Interviewer: The binder covers a largely helical surface, with hydrophobic patches among charged residues, on an RNA polymerase sigma-70 factor (ECF subfamily) from Acidimicrobiales.

The target's sequence is: MTAGGWTDVDDPALVTRALDRDDAAFGELLRRHRGAALRVAAVITGSTDDAPDVVQEAFVRAHGRLGTFRGESSARSWLLRVVANEAKNHVRGRTRRRRHEDRHFRLGLRSTDTAEPTDVAAERRLEHERVAAALGRLGRRDREVLGCRFLAGLTEAETADVLGVPVGTVKSRTSRALDRMARELEEQGR

The 64-residue minibinder starts as: MSALEKIFENVVKIYKKGSSESRKEALKLLIKALKKIAKEDISDEEVRKINDKYGDDIWEIFFG

The predicted pose of the binder on its target:
Amino acid sequence: MTAGGWTDVDDPALVTRALDRDDAAFGELLRRHRGAALRVAAVITGSTDDAPDVVQEAFVRAHGRLGTFRGESSARSWLLRVVANEAKNHVRGRTRRRRHEDRHFRLGLRSTDTAEPTDVAAERRLEHERVAAALGRLGRRDREVLGCRFLAGLTEAETADVLGVPVGTVKSRTSRALDRMARELEEQGR
Amino acid sequence: MSALEKIFENVVKIYKKGSSESRKEALKLLIKALKKIAKEDISDEEVRKINDKYGDDIWEIFFG
Repeated sequence: MTAGGWTDVDDPALVTRALDRDDAAFGELLRRHRGAALRVAAVITGSTDDAPDVVQEAFVRAHGRLGTFRGESSARSWLLRVVANEAKNHVRGRTRRRRHEDRHFRLGLRSTDTAEPTDVAAERRLEHERVAAALGRLGRRDREVLGCRFLAGLTEAETADVLGVPVGTVKSRTSRALDRMARELEEQGR
Repeated sequence: MSALEKIFENVVKIYKKGSSESRKEALKLLIKALKKIAKEDISDEEVRKINDKYGDDIWEIFFG
């Protein structure tokens, strides 16, 4: 929203200042990446409703772990890895109370469907619903690998570590998930 | 700029043309590019660079 004069400060500088107890710099780092964090959490958990709480827990953890960041990746990639870990933990904690997450994908599209009465607006909404439906038909494990690999930007090895699976499993699930997405979108898009 | 980066740059360019046809084409090309990453031995550094630069675009093409 209001940037407050952070325009010329890059992420490495924000990290340096945050390590020196500048909470405002840490807050700005989080603000820059909150949108991506919510997306990663939503895809991995399958729930836009769960995403804000997951991100908040992840950001608290990231604050306590900031001193372990060594700059071997971007601060964005490091932060999104923390988010992916928390999202995975969240899913494990609710497995026995699993709700179907069709609403998650429809809620994500809701932000674009305010009062647009034209054929263009209707077509855009239908396109987004097709993608969300295809994503919702993936199994949880396939959504997790897509979220980690392509929304959080984790490598295959990092994804394997976060999900607790062999790297070969990451490769095969990613390929299967993308093949399924392609088929679902082709069938819906005729 | 790597060959992979050029592919994602083109995908985003097609998406931004804004028509329903161009958005569908961009989505098909995006999935093809992601399958290329998933099947090839792309370095960790290259994958991170792609996501740092195009991650928000990937999200928008899927969900925007």

What is the evidence?

Designer: Every structure and binding outcome here is computed, not measured.

Interviewer: What does the binder substitution p.Arg23His do?

Designer: Predicted affinity is much higher, so it carries forward. Arg23, in helix 2, sits near the target's similarly charged Arg124, whereas histidine rests against target Glu127 and His128. A shorter, mostly neutral side chain probably relieves repulsion.

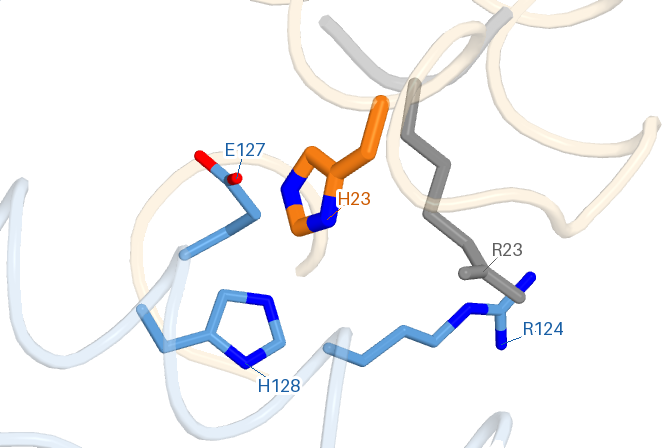
The p.Arg23His site, with the old side chain gray, the new orange, and target Arg124, Glu127 and His128 blue. In every panel, a dashed line is a polar contact in that particular model; some don't hold up in repeat predictions, and the text doesn't count them.

Interviewer: And p.Ile31Ala/p.Ala38Leu, in helix 2?

Designer: This candidate is far less likely to bind, by the model, and cannot be placed reliably. Ile31 had touched target Met181 and Ala182, while Ala38 grazed target Thr174 and Leu178. Lost packing or new crowding could be responsible.

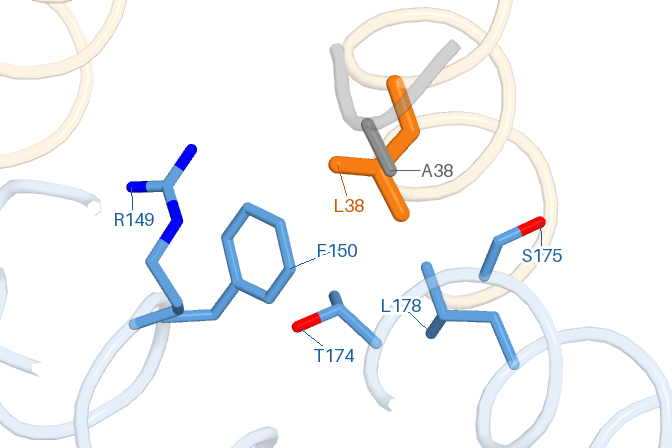
The p.Ala38Leu site with target Phe150, Thr174 and Leu178.

Interviewer: What about p.Tyr15Leu/p.Trp59Tyr?

Designer: Predicted affinity is much lower. In helix 1, leucine loses Tyr15's light contact with target Arg124 and His128. In helix 3, Tyr59 keeps target Arg39 but trades Leu151 for Ala42 and Thr48. Tryptophan's larger ring may span this surface better, though either substitution could matter.

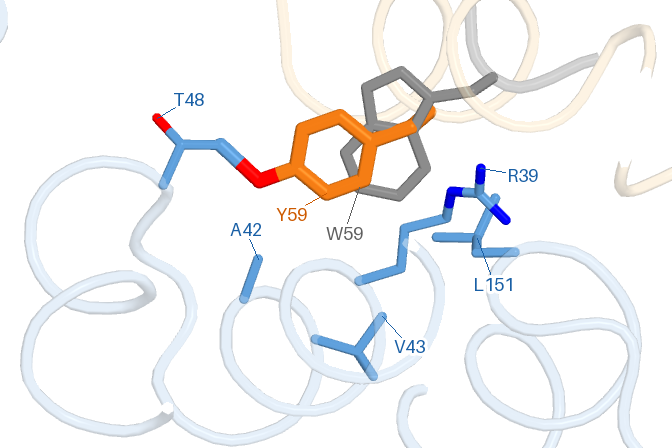
The p.Trp59Tyr site with target Arg39, Ala42, Thr48 and Leu151.

Interviewer: How does p.His23Tyr/p.Phe62Ile fare?

Designer: It is predicted to diminish binding greatly. Tyr23 adds a hydrogen bond to target His128. In helix 3, Ile62 gains a backbone hydrogen bond to that residue but loses phenylalanine's packing against target Val131 and Leu151, which may outweigh those gains.

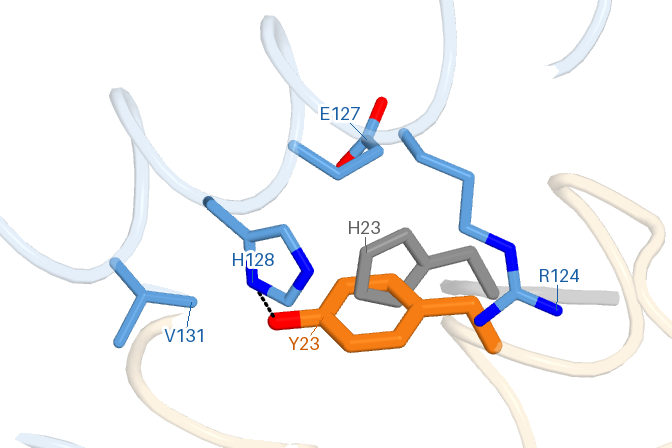
The p.His23Tyr site with target Glu127 and His128.

Interviewer: And p.Lys24Arg/p.Asn51Met?

Designer: Predicted affinity is higher, and both join the best design so far. Arg24, in helix 2, preserves lysine's salt bridge to target Glu127. Met51, in helix 3, keeps contact with target Gly153 and also reaches Phe150. That hydrophobic contact plausibly helps, but neither substitution appears alone.

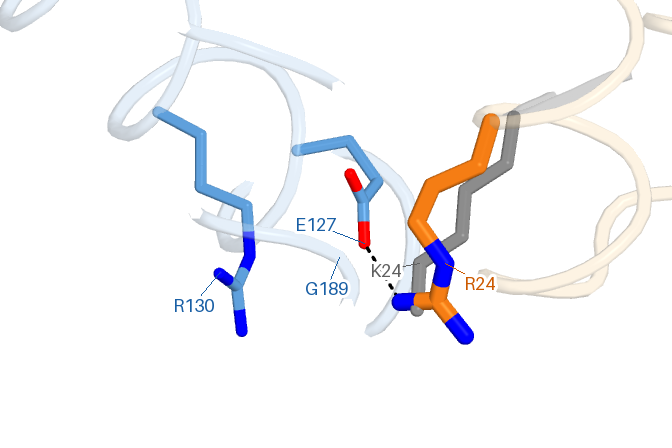
The p.Lys24Arg site with target Glu127 and Arg130.

Interviewer: What does p.Leu27Tyr do?

Designer: It makes binding less likely, by the model. This helix 2 position still touches target Val131, and now meets Glu127 and hydrogen-bonds to His128. However, binder Tyr15, Ser20 and His23 lose contacts, suggesting that the ring unsettles its neighbours.

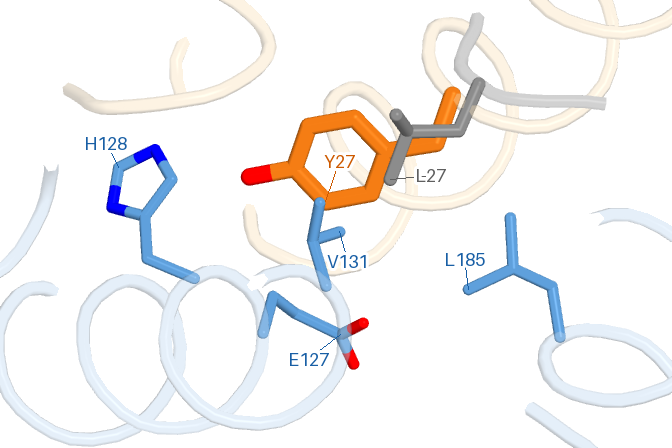
The p.Leu27Tyr site with target Glu127, His128 and Val131.

Interviewer: What about p.Ala38Trp/p.Phe63Leu?

Designer: Predicted affinity is far lower, with no dependable arrangement of the complex. Phe63, in helix 3, had nestled against target Leu107, Val131, Leu135 and Leu151. Tryptophan may be too large for Ala38's place beside target Thr174, but the effects cannot be separated.

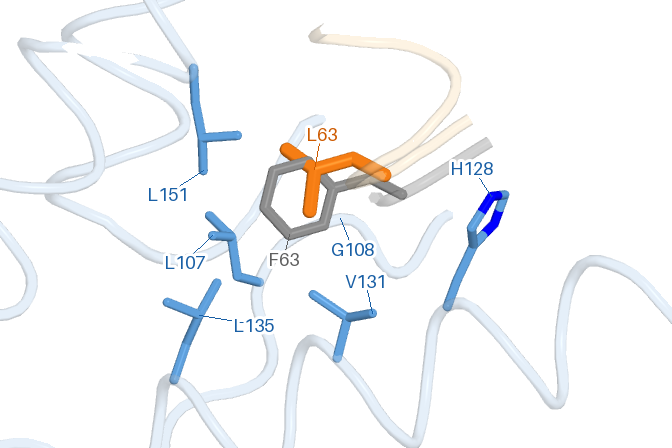
The p.Phe63Leu site with target Leu107, Val131, Leu135 and Leu151.

Interviewer: And p.Ile31Lys/p.Met51Gln?

Designer: The pair is predicted to diminish binding sharply, leaving the binder's placement uncertain. Ile31 had rested on target Ala182, and Met51 on target Phe150 and Gly153. Charged or polar replacements probably suit these nonpolar spots poorly.

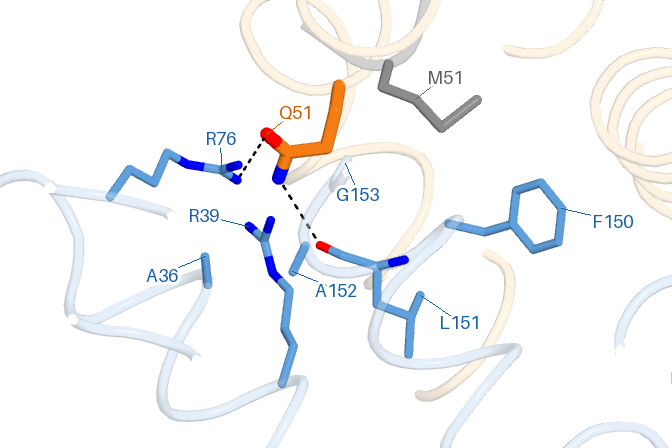
The p.Met51Gln site with target Phe150 and Gly153.

Interviewer: How does p.Lys39Asp/p.Phe62Met compare?

Designer: Predicted affinity is essentially unchanged, so neither is kept. In helix 2, Asp39 hydrogen-bonds to target Ser175, which lysine only brushed. Met62 retains target Val131 but loses Leu151. A gain and a loss may cancel.

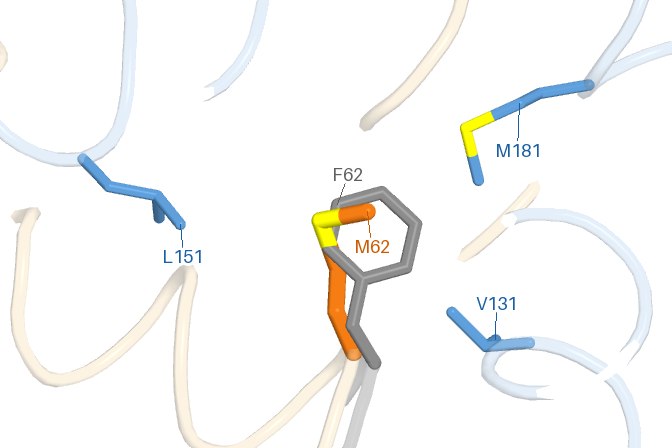
The p.Phe62Met site with target Val131 and Leu151.

Interviewer: What happens with p.Lys16Arg/p.Leu34Tyr?

Designer: The model finds this candidate less likely to bind. Arg16, in helix 1, brings positive charge close to target Arg124, which lysine scarcely reached. Tyr34, in helix 2, keeps leucine's contacts with target Phe150 and Leu178 and hydrogen-bonds to Phe150's backbone. Repulsion or extra bulk might outweigh that bond.

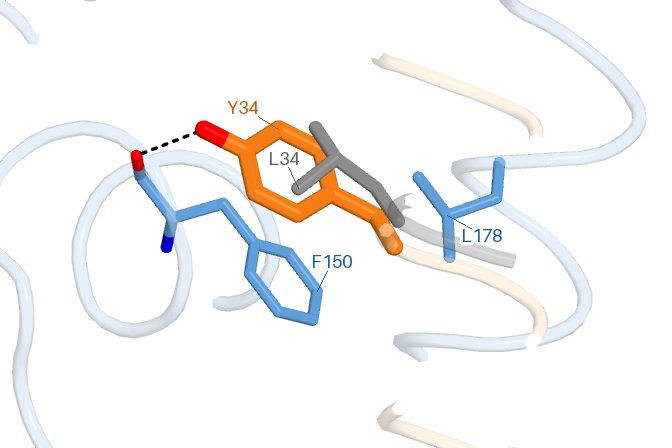
The p.Leu34Tyr site with target Phe150 and Leu178.

Interviewer: And p.Ser19Arg/p.Trp59Gln?

Designer: Predicted affinity is much lower. Ser19, in a loop, skims target Glu123, while arginine finds no lasting partner. Gln59 keeps target Leu151 but loses Arg39. Again, tryptophan may be valuable for bridging both, although its role is not isolated.

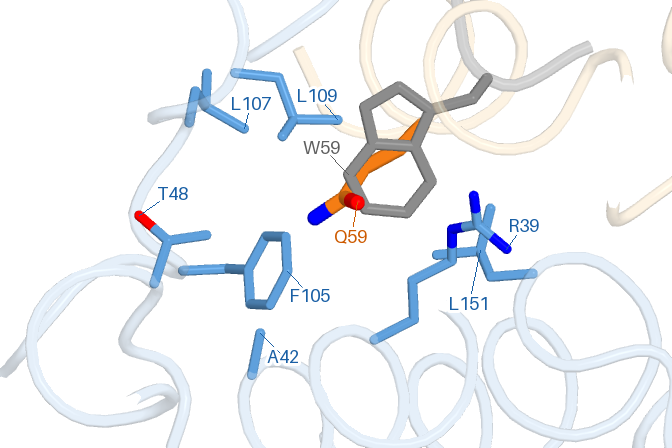
The p.Trp59Gln site with target Arg39 and Leu151.

Interviewer: What does p.Ala38Asn do?

Designer: It is predicted to diminish binding. Asparagine hydrogen-bonds to target Lys171 and presses on Thr174, which alanine only grazed. Meanwhile, binder His23 loses target Arg124, and binder Phe62 loses target Leu151. A larger side chain here may shift the binder, consistent with the leucine and tryptophan candidates.

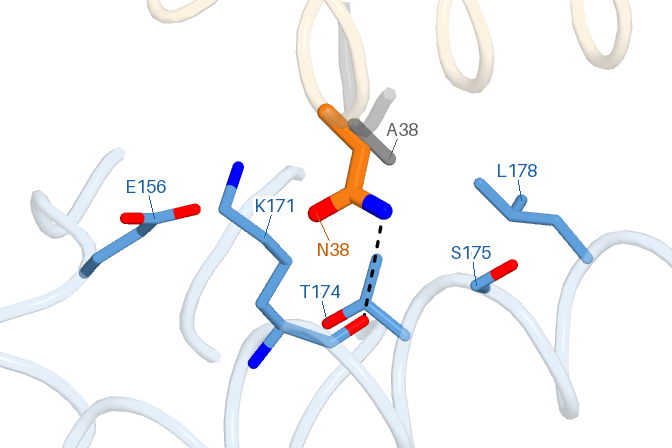
The p.Ala38Asn site with target Lys171 and Thr174.

Interviewer: What about p.Lys39Asp/p.Phe63Val?

Designer: This pair is predicted to boost binding, and both enter the best design so far. Asp39 again hydrogen-bonds to target Ser175, and binder Ala38 gains a backbone hydrogen bond to target Lys171. Val63 gives up phenylalanine's hydrophobic packing, merely brushing target Thr48, His128 and Leu151. The contacts do not explain why that loss is tolerated.

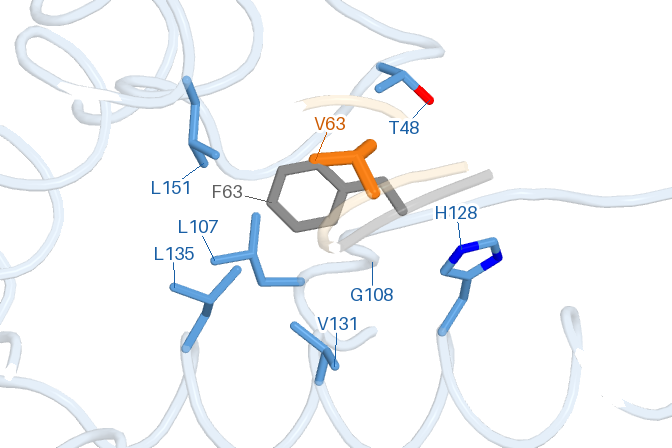
The p.Phe63Val site with target Thr48, His128 and Leu151.

Interviewer: How does p.Arg24Asp/p.Leu27Phe fare?

Designer: Predicted affinity is lower. Asp24 switches the salt bridge from target Glu127 to Arg130, and Phe27 extends beyond target Val131 to Met181 and Leu185. Binder Tyr15 and Ser20 lose contacts, as with Tyr27, so the ring may again be disruptive, though the charge reversal could contribute.

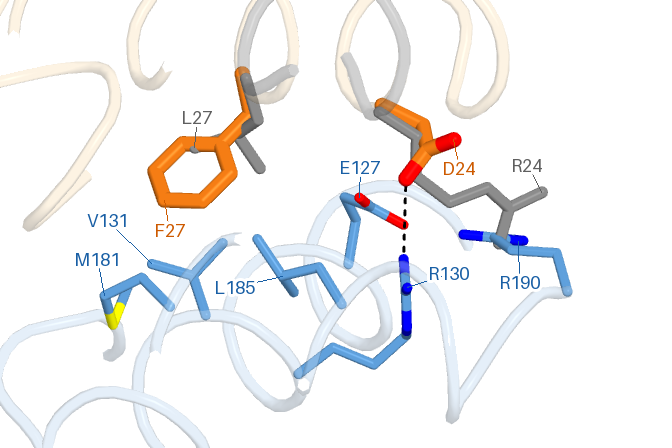
The p.Arg24Asp/p.Leu27Phe sites with target Glu127, Arg130, Val131, Met181 and Leu185.

Interviewer: And p.Ile61Tyr, in helix 3?

Designer: Binding becomes far less likely, by the model. Both side chains only skim target His128, with tyrosine also grazing Val131. Contacts rearrange elsewhere: binder Tyr15, His23 and Leu27 lose their packing against target Arg124, His128 and Val131, respectively. The effect may be indirect, through the binder's own helix packing.

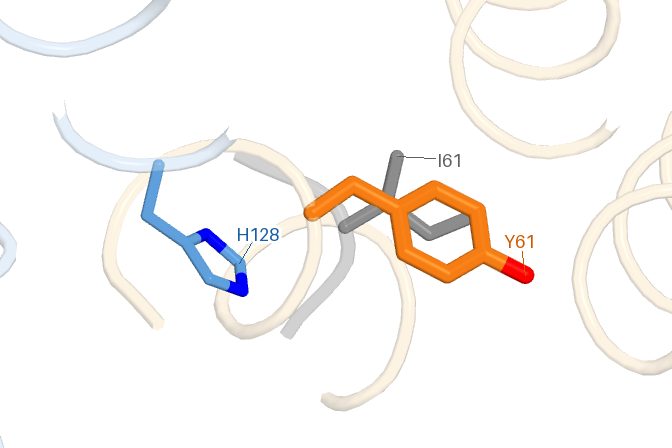
The p.Ile61Tyr site with target His128.

Interviewer: Which design is best overall?

Designer: The one carrying p.Arg23His/p.Lys24Arg/p.Lys39Asp/p.Asn51Met/p.Phe63Val. Its interface is confidently modelled, and its predicted affinity is much higher than the starting design's.

Its sequence is: MSALEKIFENVVKIYKKGSSESHREALKLLIKALKKIADEDISDEEVRKIMDKYGDDIWEIFVG

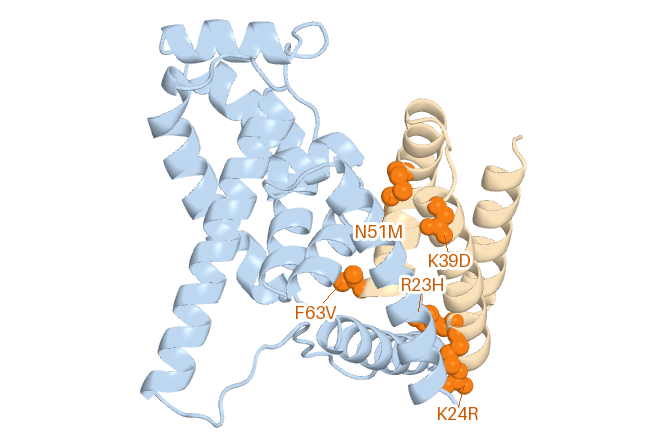
The final complex, with the target pale blue, the binder pale orange and side chains differing from the start as orange spheres.

Interviewer: What does this target want from a binder?

Designer: The predictions favor a hydrophobic centre. Binder Leu27 and Phe62 cover target Val131, binder Ile31 meets target Leu178, Met181 and Ala182, and binder Leu34, Ile37 and Met51 gather around target Phe150. The broad ring of binder Trp59 spans target Arg39 and Leu151.

Around that centre, they favor matched polar partners: binder His23 and Arg24 at target Glu127, binder Lys35 and Asp39 at target Ser175, and acidic binder Asp56 and Glu60 opposite target Arg39 and Arg124. Binder position 38 does best small, while valine suffices at 63, at least alongside Asp39.

They disfavor positive charge near target Arg124, aromatic rings at binder positions 27 and 61 and, judging only from paired substitutions, replacing binder Ile31 or Trp59. An added hydrogen bond is often a poor trade when established contacts are lost.